Biochemist: The target is the small ribosomal subunit protein bS6 from Katanobacteria, possibly only one domain of it. Its sequence is: MKKYEIMTLTKGSLGEENAQKFSKQITQVITDLGGKIETNDFWGKRKLSYQIGQEKEGFYEVILFELDPEKINNLKSKLNTNDNLVRYLVTAKS
The binder is an 82-residue minibinder, and it starts as: QEKLEELRDFIHEIILSAMDSGGEVESLSDLKGAANELMEEKGIPKDDLAYRLYQRAMKVLDSPDPSFAKLMEAVDEFAEQQ

Here is the predicted structure of the unmutated complex.
Amino acid sequence: MKKYEIMTLTKGSLGEENAQKFSKQITQVITDLGGKIETNDFWGKRKLSYQIGQEKEGFYEVILFELDPEKINNLKSKLNTNDNLVRYLVTAKS
Amino acid sequence: QEKLEELRDFIHEIILSAMDSGGEVESLSDLKGAANELMEEKGIPKDDLAYRLYQRAMKVLDSPDPSFAKLMEAVDEFAEQQ
Repeated sequence: MKKYEIMTLTKGSLGEENAQKFSKQITQVITDLGGKIETNDFWGKRKLSYQIGQEKEGFYEVILFELDPEKINNLKSKLNTNDNLVRYLVTAKS
Repeated sequence: QEKLEELRDFIHEIILSAMDSGGEVESLSDLKGAANELMEEKGIPKDDLAYRLYQRAMKVLDSPDPSFAKLMEAVDEFAEQQ
């Protein structure tokens, strides 16, 4: 398994409670693929530097996790179909 | 406190710009390109706090084991020095 970091940007219109529920769904997707969560750091709601769709704010979170490199595309595919996720960025740790 | 929030917002803008490049970013060092493009678009002077924060962030990205956590720690440390 390899270590990864993901930053997620979730719709601000969800509100904090639903954003935190969505955070748990993301960690569940990772563990369902056989990954392991090391840490997650919920940064909270921030104003976006520009509007994306109807969203002027979003919730940022950083998750440090381990996952088999073969499963990264599966993770991205699942994230790409989620309407609550405005953006995300997955990076490999060296 | 208010200055710290402004500095954090700047780092988030860099991250958002990287996300919007449509890129599959495979390592955190790939953010260096997006950060440079943002700095050029904004035309921020070298004596601006945002430019100095950008330089501090670039040092984190060039480090042996960069992470989002280290990046935010650098922002907090920079803000305490101001």
How does this starting design sit on the target?

Structural biologist: Its placement can't be modelled reliably, so I can't assign contacts to any of its residues. Everything we discuss, structures and binding effects alike, is computed, not measured at the bench. The starting design is our first parent sequence.

Biochemist: Round one combines I15V in helix 1, P66L in a loop and F68W in helix 4. Is the variant a stronger binder?

Structural biologist: No, it's predicted to be a weaker binder, so the parent sequence stays. Neither version has a dependable placement, so the contacts can't explain the loss or say which of the three mutations causes it.

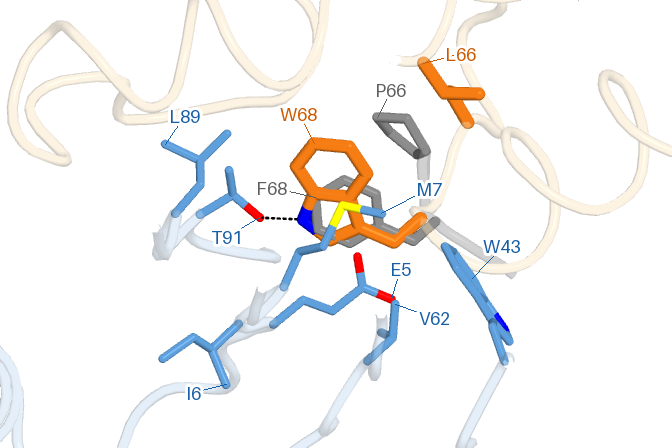
Close-up of F68W and P66L, with the old side chains gray, the new ones orange and the target's E5, I6, M7, W43, V62, L89 and T91 blue. In every panel, a dashed line is a polar contact in that particular model; the text goes by what most predictions agree on, which may be fewer bonds.

Biochemist: Round two pairs V25S, in the loop after helix 1, with L31I in helix 2. Should the pair be considered gain-of-binding?

Structural biologist: No, predicted binding is neutral, and the parent sequence stays. In the variant's model, S25 and I31 both rest against the target's L89. The parent has no trustworthy contacts to compare. Serine is smaller and more polar than valine, while isoleucine keeps leucine's greasy character, so perhaps neither change matters much here.

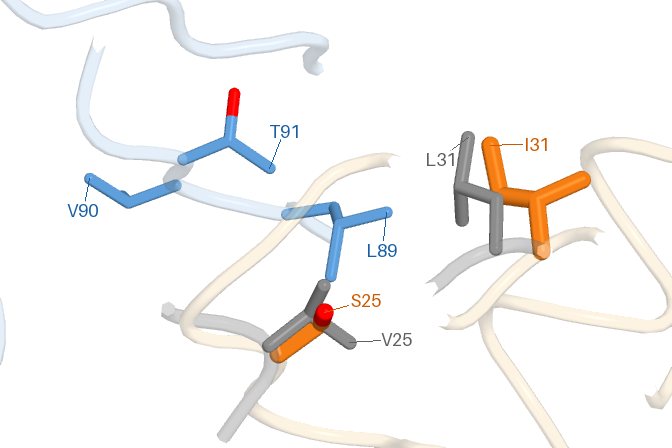
Close-up of V25S and L31I, with the target's L89, V90 and T91.

Biochemist: Round three is a single mutation, F68K in helix 4. Statement: it would impair recognition of the target. True?

Structural biologist: True, recognition is predicted to be impaired, and the parent sequence stays. With no other change, the loss belongs to position 68. Lysine swaps an aromatic ring for a flexible, charged chain, which probably suits a greasy surface poorly. That is inference, since neither model places the residue reliably.

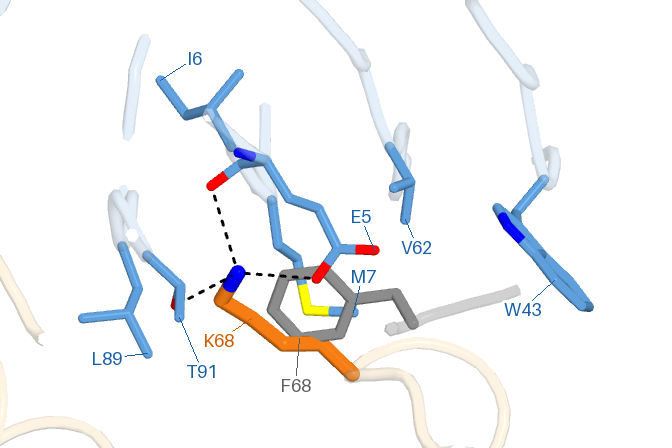
Close-up of F68K, with the target's E5, I6, M7, W43, V62, L89 and T91.

Biochemist: Round four has L28Q in helix 2, D65F in a loop and F68Y in helix 4. Is the combination likely to make the binder stickier toward the target?

Structural biologist: No, it's predicted to be less sticky, and the parent sequence stays. L28Q gives up a greasy side chain and D65F a negative charge, while F68Y only adds a hydroxyl to the ring. Any of them could be responsible; without a reliable placement, the contacts don't settle it.

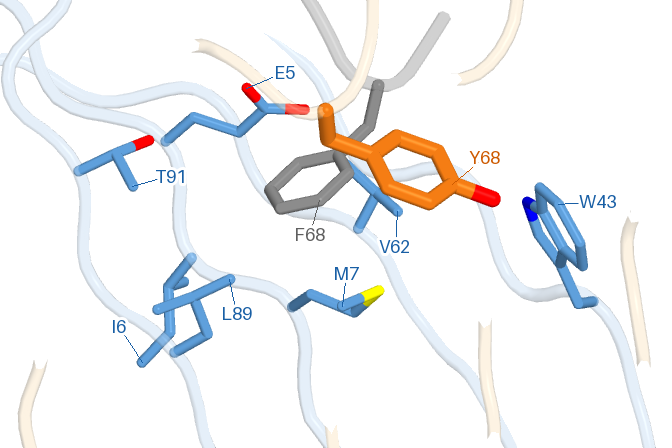
Close-up of F68Y, with the target's E5, I6, M7, W43, V62, L89 and T91.

Biochemist: Round five makes two acidic swaps in loops, E24D and D65E. Might this variant be expected to bind more poorly?

Structural biologist: No, predicted binding is similar, and the parent sequence stays. Both mutations keep the negative charge and change only side-chain length, which probably explains the small effect. In the new model D24 just grazes the target's K76, and E65 has no lasting contact.

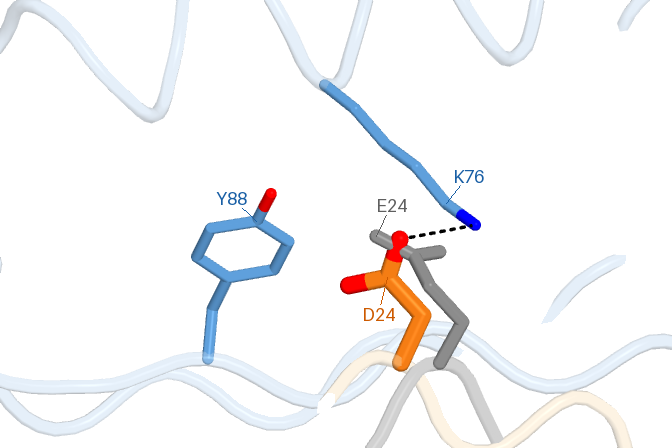
Close-up of E24D, with the target's K76 and Y88.

Biochemist: Round six is H12F alone, in helix 1. What does it do to the interaction?

Structural biologist: It tightens it, by prediction, and H12F is carried into a new parent sequence. F12 now lies against the target's W43, R46 and Y60, whereas H12 had no dependable placement. A greasy aromatic ring probably suits two aromatic neighbours better than the more polar histidine.

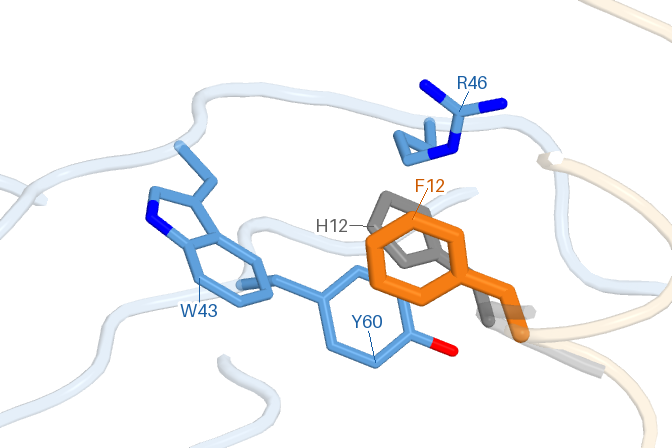
Close-up of H12F, with the target's W43, R46 and Y60.

Biochemist: Round seven changes that residue again, F12Y, and adds S27Y in the loop before helix 2. Is this a stronger binder?

Structural biologist: Yes, it's predicted to be stronger, and both mutations are kept. Y12 holds the same three neighbours as F12. S27 only brushed the target's T91 and A92, while Y27 rests firmly on A92. The larger side chain at 27 may help, but this round can't divide the credit.

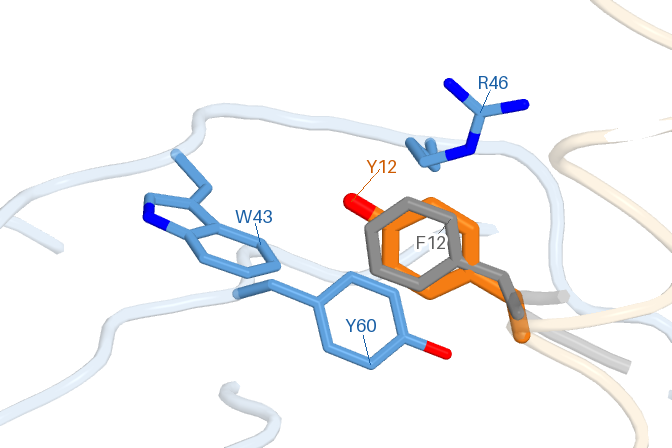
Close-up of F12Y, with the target's W43, R46 and Y60.

Biochemist: Round eight stays in helix 1 with E13D and S17K. Should the pair be considered gain-of-binding?

Structural biologist: Yes, it's predicted to gain binding, and both mutations join the parent sequence. E13 lay against the target's S49; D13 hydrogen-bonds to it. S17 had a glancing contact with Y50, and K17 has none that lasts. Elsewhere M19 gains L9, while L16 loses I52 and L28 loses T91. The new hydrogen bond is a plausible contributor, but the mutations weren't separated.

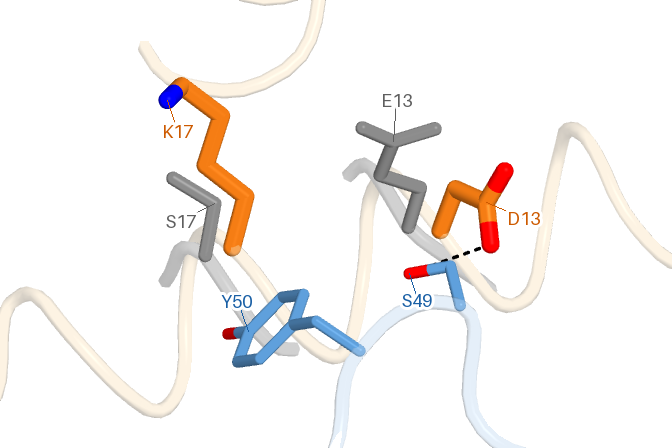
Close-up of E13D and S17K, with the target's S49 and Y50.

Biochemist: Round nine pairs L16M in helix 1 with F68D in helix 4. Statement: the pair would impair recognition. True?

Structural biologist: True, and the predicted loss is large, so the parent sequence stays. There, L16 covers the target's Y50. F68 nestles among E5, M7, W43, V62 and L89, and its backbone hydrogen-bonds to E5. The variant has no reliable placement at all. Putting a negative charge into that mostly greasy pocket, beside the acidic E5, is the likelier culprit, though L16M was changed too.

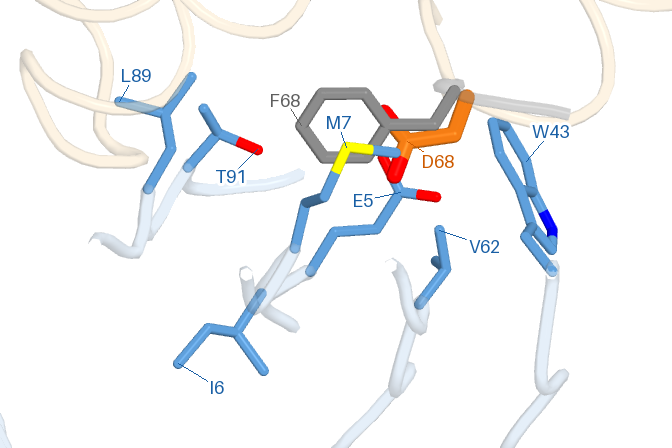
Close-up of F68D, with the variant laid onto the earlier design's pose and the target's E5, I6, M7, W43, V62, L89 and T91.

Biochemist: Round ten has F10L in helix 1, then G23K and E24D in the following loop. Is this likely to make the binder stickier?

Structural biologist: Yes, it's predicted to be stickier, and all three mutations are carried forward. Yet none of these residues, old or new, keeps a steady contact with the target. The contacts don't explain the gain, and the credit can't be divided.

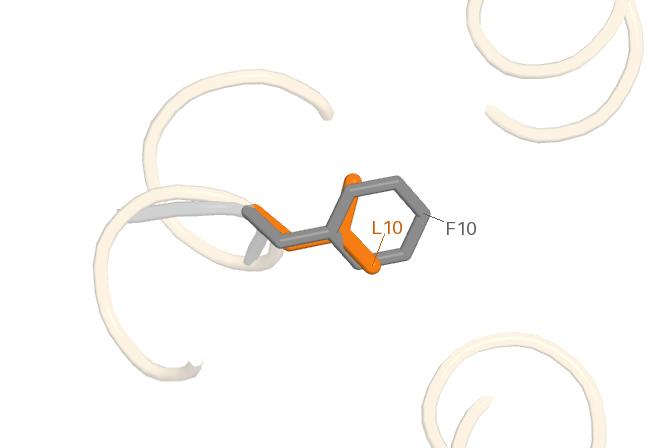
Close-up of F10L, where no target residue is close enough to be drawn.

Biochemist: Round eleven is L28Y in helix 2 with F68L in helix 4. Might the variant be expected to bind more poorly?

Structural biologist: Yes, much poorer binding is predicted, and the parent sequence stays. Y28 actually gains contacts: a hydrogen bond to the target's E5, and packing against T91 and K93. L31 also picks up L89. But L68 keeps only E5 and M7, losing W43, V62 and L89. Leucine is greasy but smaller than phenylalanine and not aromatic, so it probably fills the pocket less well. L28Y may still share the blame.

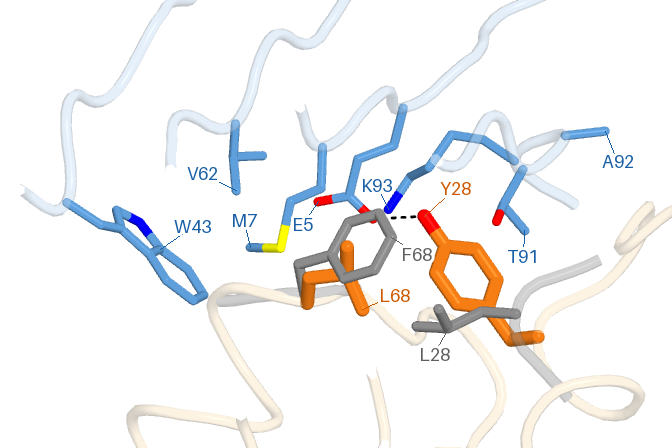
Close-up of F68L and L28Y, with the target's E5, M7, W43, V62, T91, A92 and K93.

Biochemist: Round twelve takes V25Y in the loop and A69T in helix 4. What do they do to the interaction?

Structural biologist: Nothing notable; predicted binding holds, and the parent sequence stays. Y25 rests on the target's L89 just as V25 does. T69 skims E5, D41 and W43, where A69 touches only W43, and lightly. D24 gains a salt bridge with K76 and L31 gains L89, but these extras bring no predicted benefit.

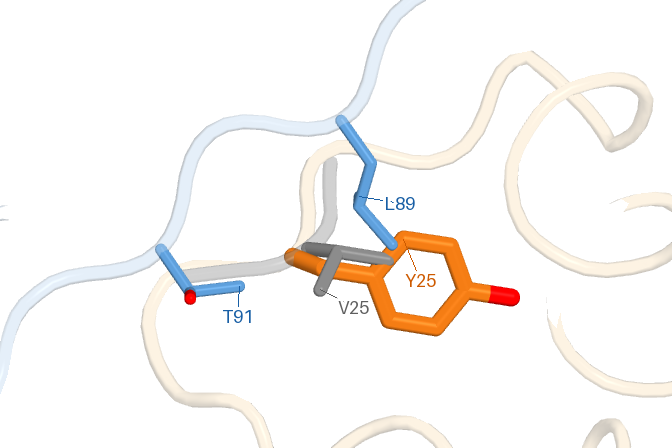
Close-up of V25Y, with the target's L89 and T91.

Biochemist: Round thirteen is P64S alone, in the loop before helix 4. Is it a stronger binder?

Structural biologist: No, it's predicted to be far weaker, and the parent sequence stays. P64 has no steady target contact to lose, yet the variant can no longer be placed reliably. Proline is more rigid than serine, so it may help hold the loop in shape, but the contacts alone don't show why.

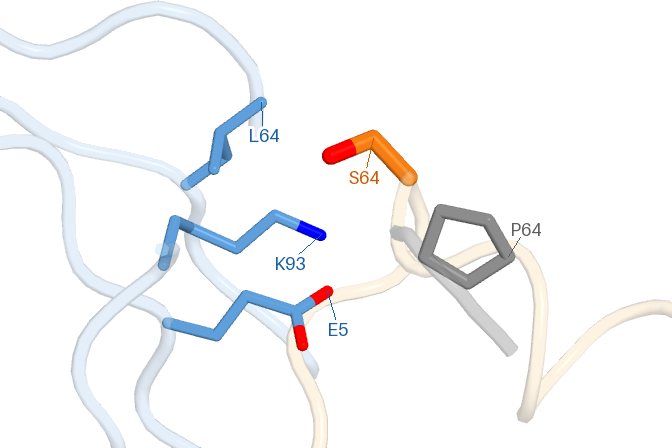
Close-up of P64S, with the variant laid onto the earlier design's pose and the target's E5, L64 and K93.

Biochemist: Round fourteen combines D9Q and Y12W in helix 1 with P66Y in the loop. Should it be considered gain-of-binding?

Structural biologist: No, it's predicted to lose a great deal of binding, and the parent sequence stays. W12 keeps Y12's neighbours and adds the target's M7 and V62. But D9's salt bridge with R46 gives way to a hydrogen bond from Q9 to the backbone of K47, and residue 66 loses its backbone hydrogen bond to K93. D13 also loses S49, D65 loses K93 and F68 loses L89. Losing those polar and charged links probably outweighs the bigger ring, but no single mutation can be blamed.

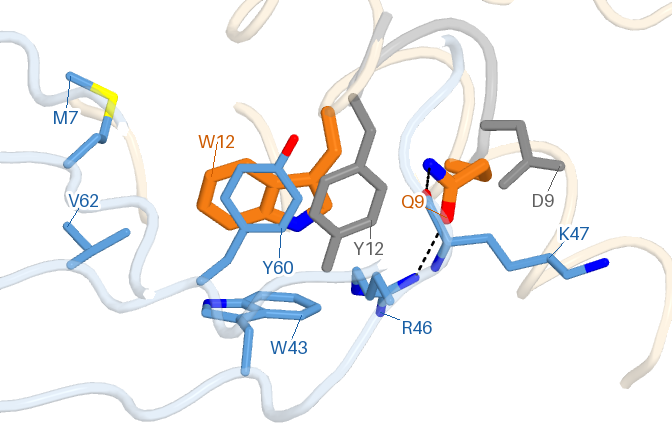
Close-up of Y12W and D9Q, with the target's M7, W43, R46, K47, Y60 and V62.

Biochemist: Round fifteen is Y12F alone. Statement: it would impair recognition. True?

Structural biologist: True, recognition is predicted to be impaired, and the parent sequence stays. F12 touches the same W43, R46 and Y60, so the listed contacts don't explain the drop. The only thing removed is a hydroxyl, so its polarity presumably helps at this spot.

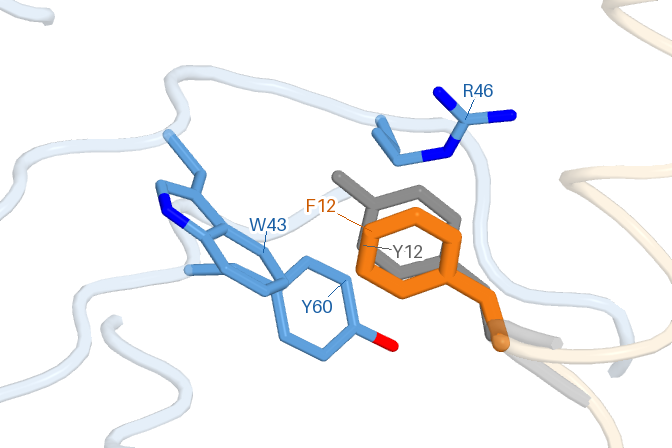
Close-up of Y12F, with the target's W43, R46 and Y60.

Biochemist: Round sixteen repeats V25Y and A69T and adds E6Q in helix 1. Is the binder likely to be stickier?

Structural biologist: No, it's predicted to be about unchanged, and the parent sequence stays. Neither E6 nor Q6 has a steady target contact, which fits the small effect of removing that charge. Y25 and T69 sit as they did in round twelve. D24 again gains K76, L31 gains L89, and L28 gains T91, with no predicted improvement.

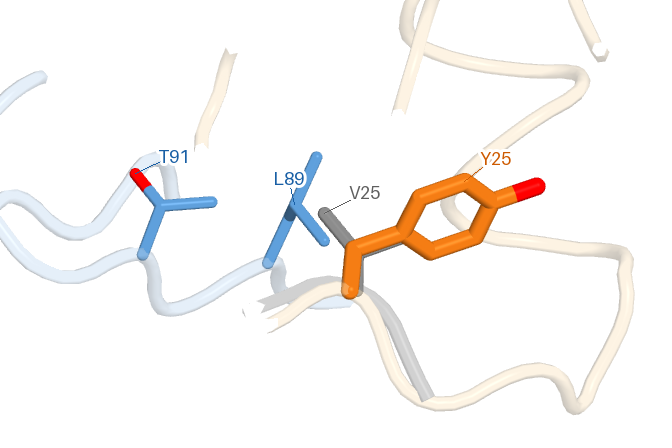
Close-up of V25Y, with the target's L89 and T91.

Biochemist: Round seventeen pairs S21T in helix 1 with A69S in helix 4. Might it be expected to bind more poorly?

Structural biologist: No, predicted binding is similar, and the parent sequence stays. Residue 21 has no steady contact either way, and S69 only skims the target's D41 and W43. Small changes at the edge of the interface probably have little to act on.

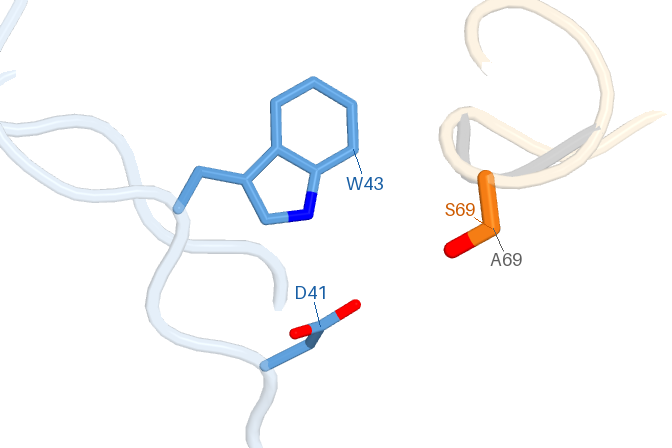
Close-up of A69S, with the target's D41 and W43.

Biochemist: That was the last round. Which design is the overall best?

Structural biologist: The round-ten design, carrying F10L, H12Y, E13D, S17K, G23K, E24D and S27Y. It's predicted to bind far better than the starting design, and its modelled placement is confident. Its sequence is: QEKLEELRDLIYDIILKAMDSGKDVEYLSDLKGAANELMEEKGIPKDDLAYRLYQRAMKVLDSPDPSFAKLMEAVDEFAEQQ

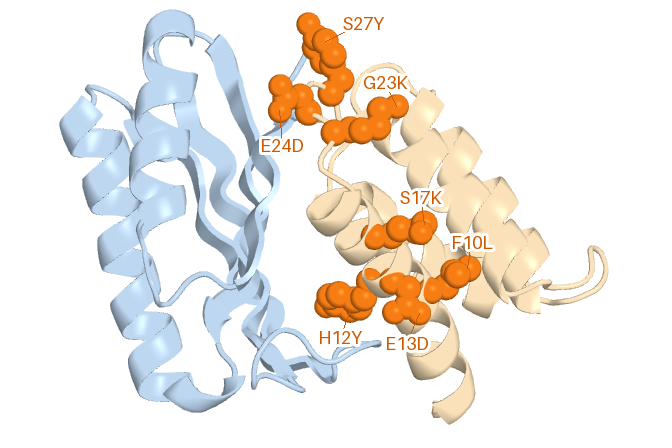
The whole final complex, with the target pale blue, the binder pale orange and the side chains that differ from the start as orange spheres.

Biochemist: So what does this target want from a binder?

Structural biologist: The predictions favor a large aromatic at 68, set among the target's M7, W43, V62 and L89. Keep phenylalanine: lysine alone weakens predicted binding, and every other replacement tried there sits in a losing combination. At 12, against W43, R46 and Y60, they favor tyrosine over phenylalanine, and phenylalanine over histidine. Tryptophan appears only in a losing trio, so its own effect is unknown.

Around that core, the model pairs acids with the target's basic residues: D9 with R46, D20 with R87 and D65 with K93. D13 hydrogen-bonds to S49. Keeping these looks prudent, though no round tests one alone. Keep P64 as well, despite its lack of contact. Positions 25 and 69 look tolerant, since their changes came only in neutral combinations. Above all, avoid putting charge at 68, and don't assume that more contacts mean better predicted binding.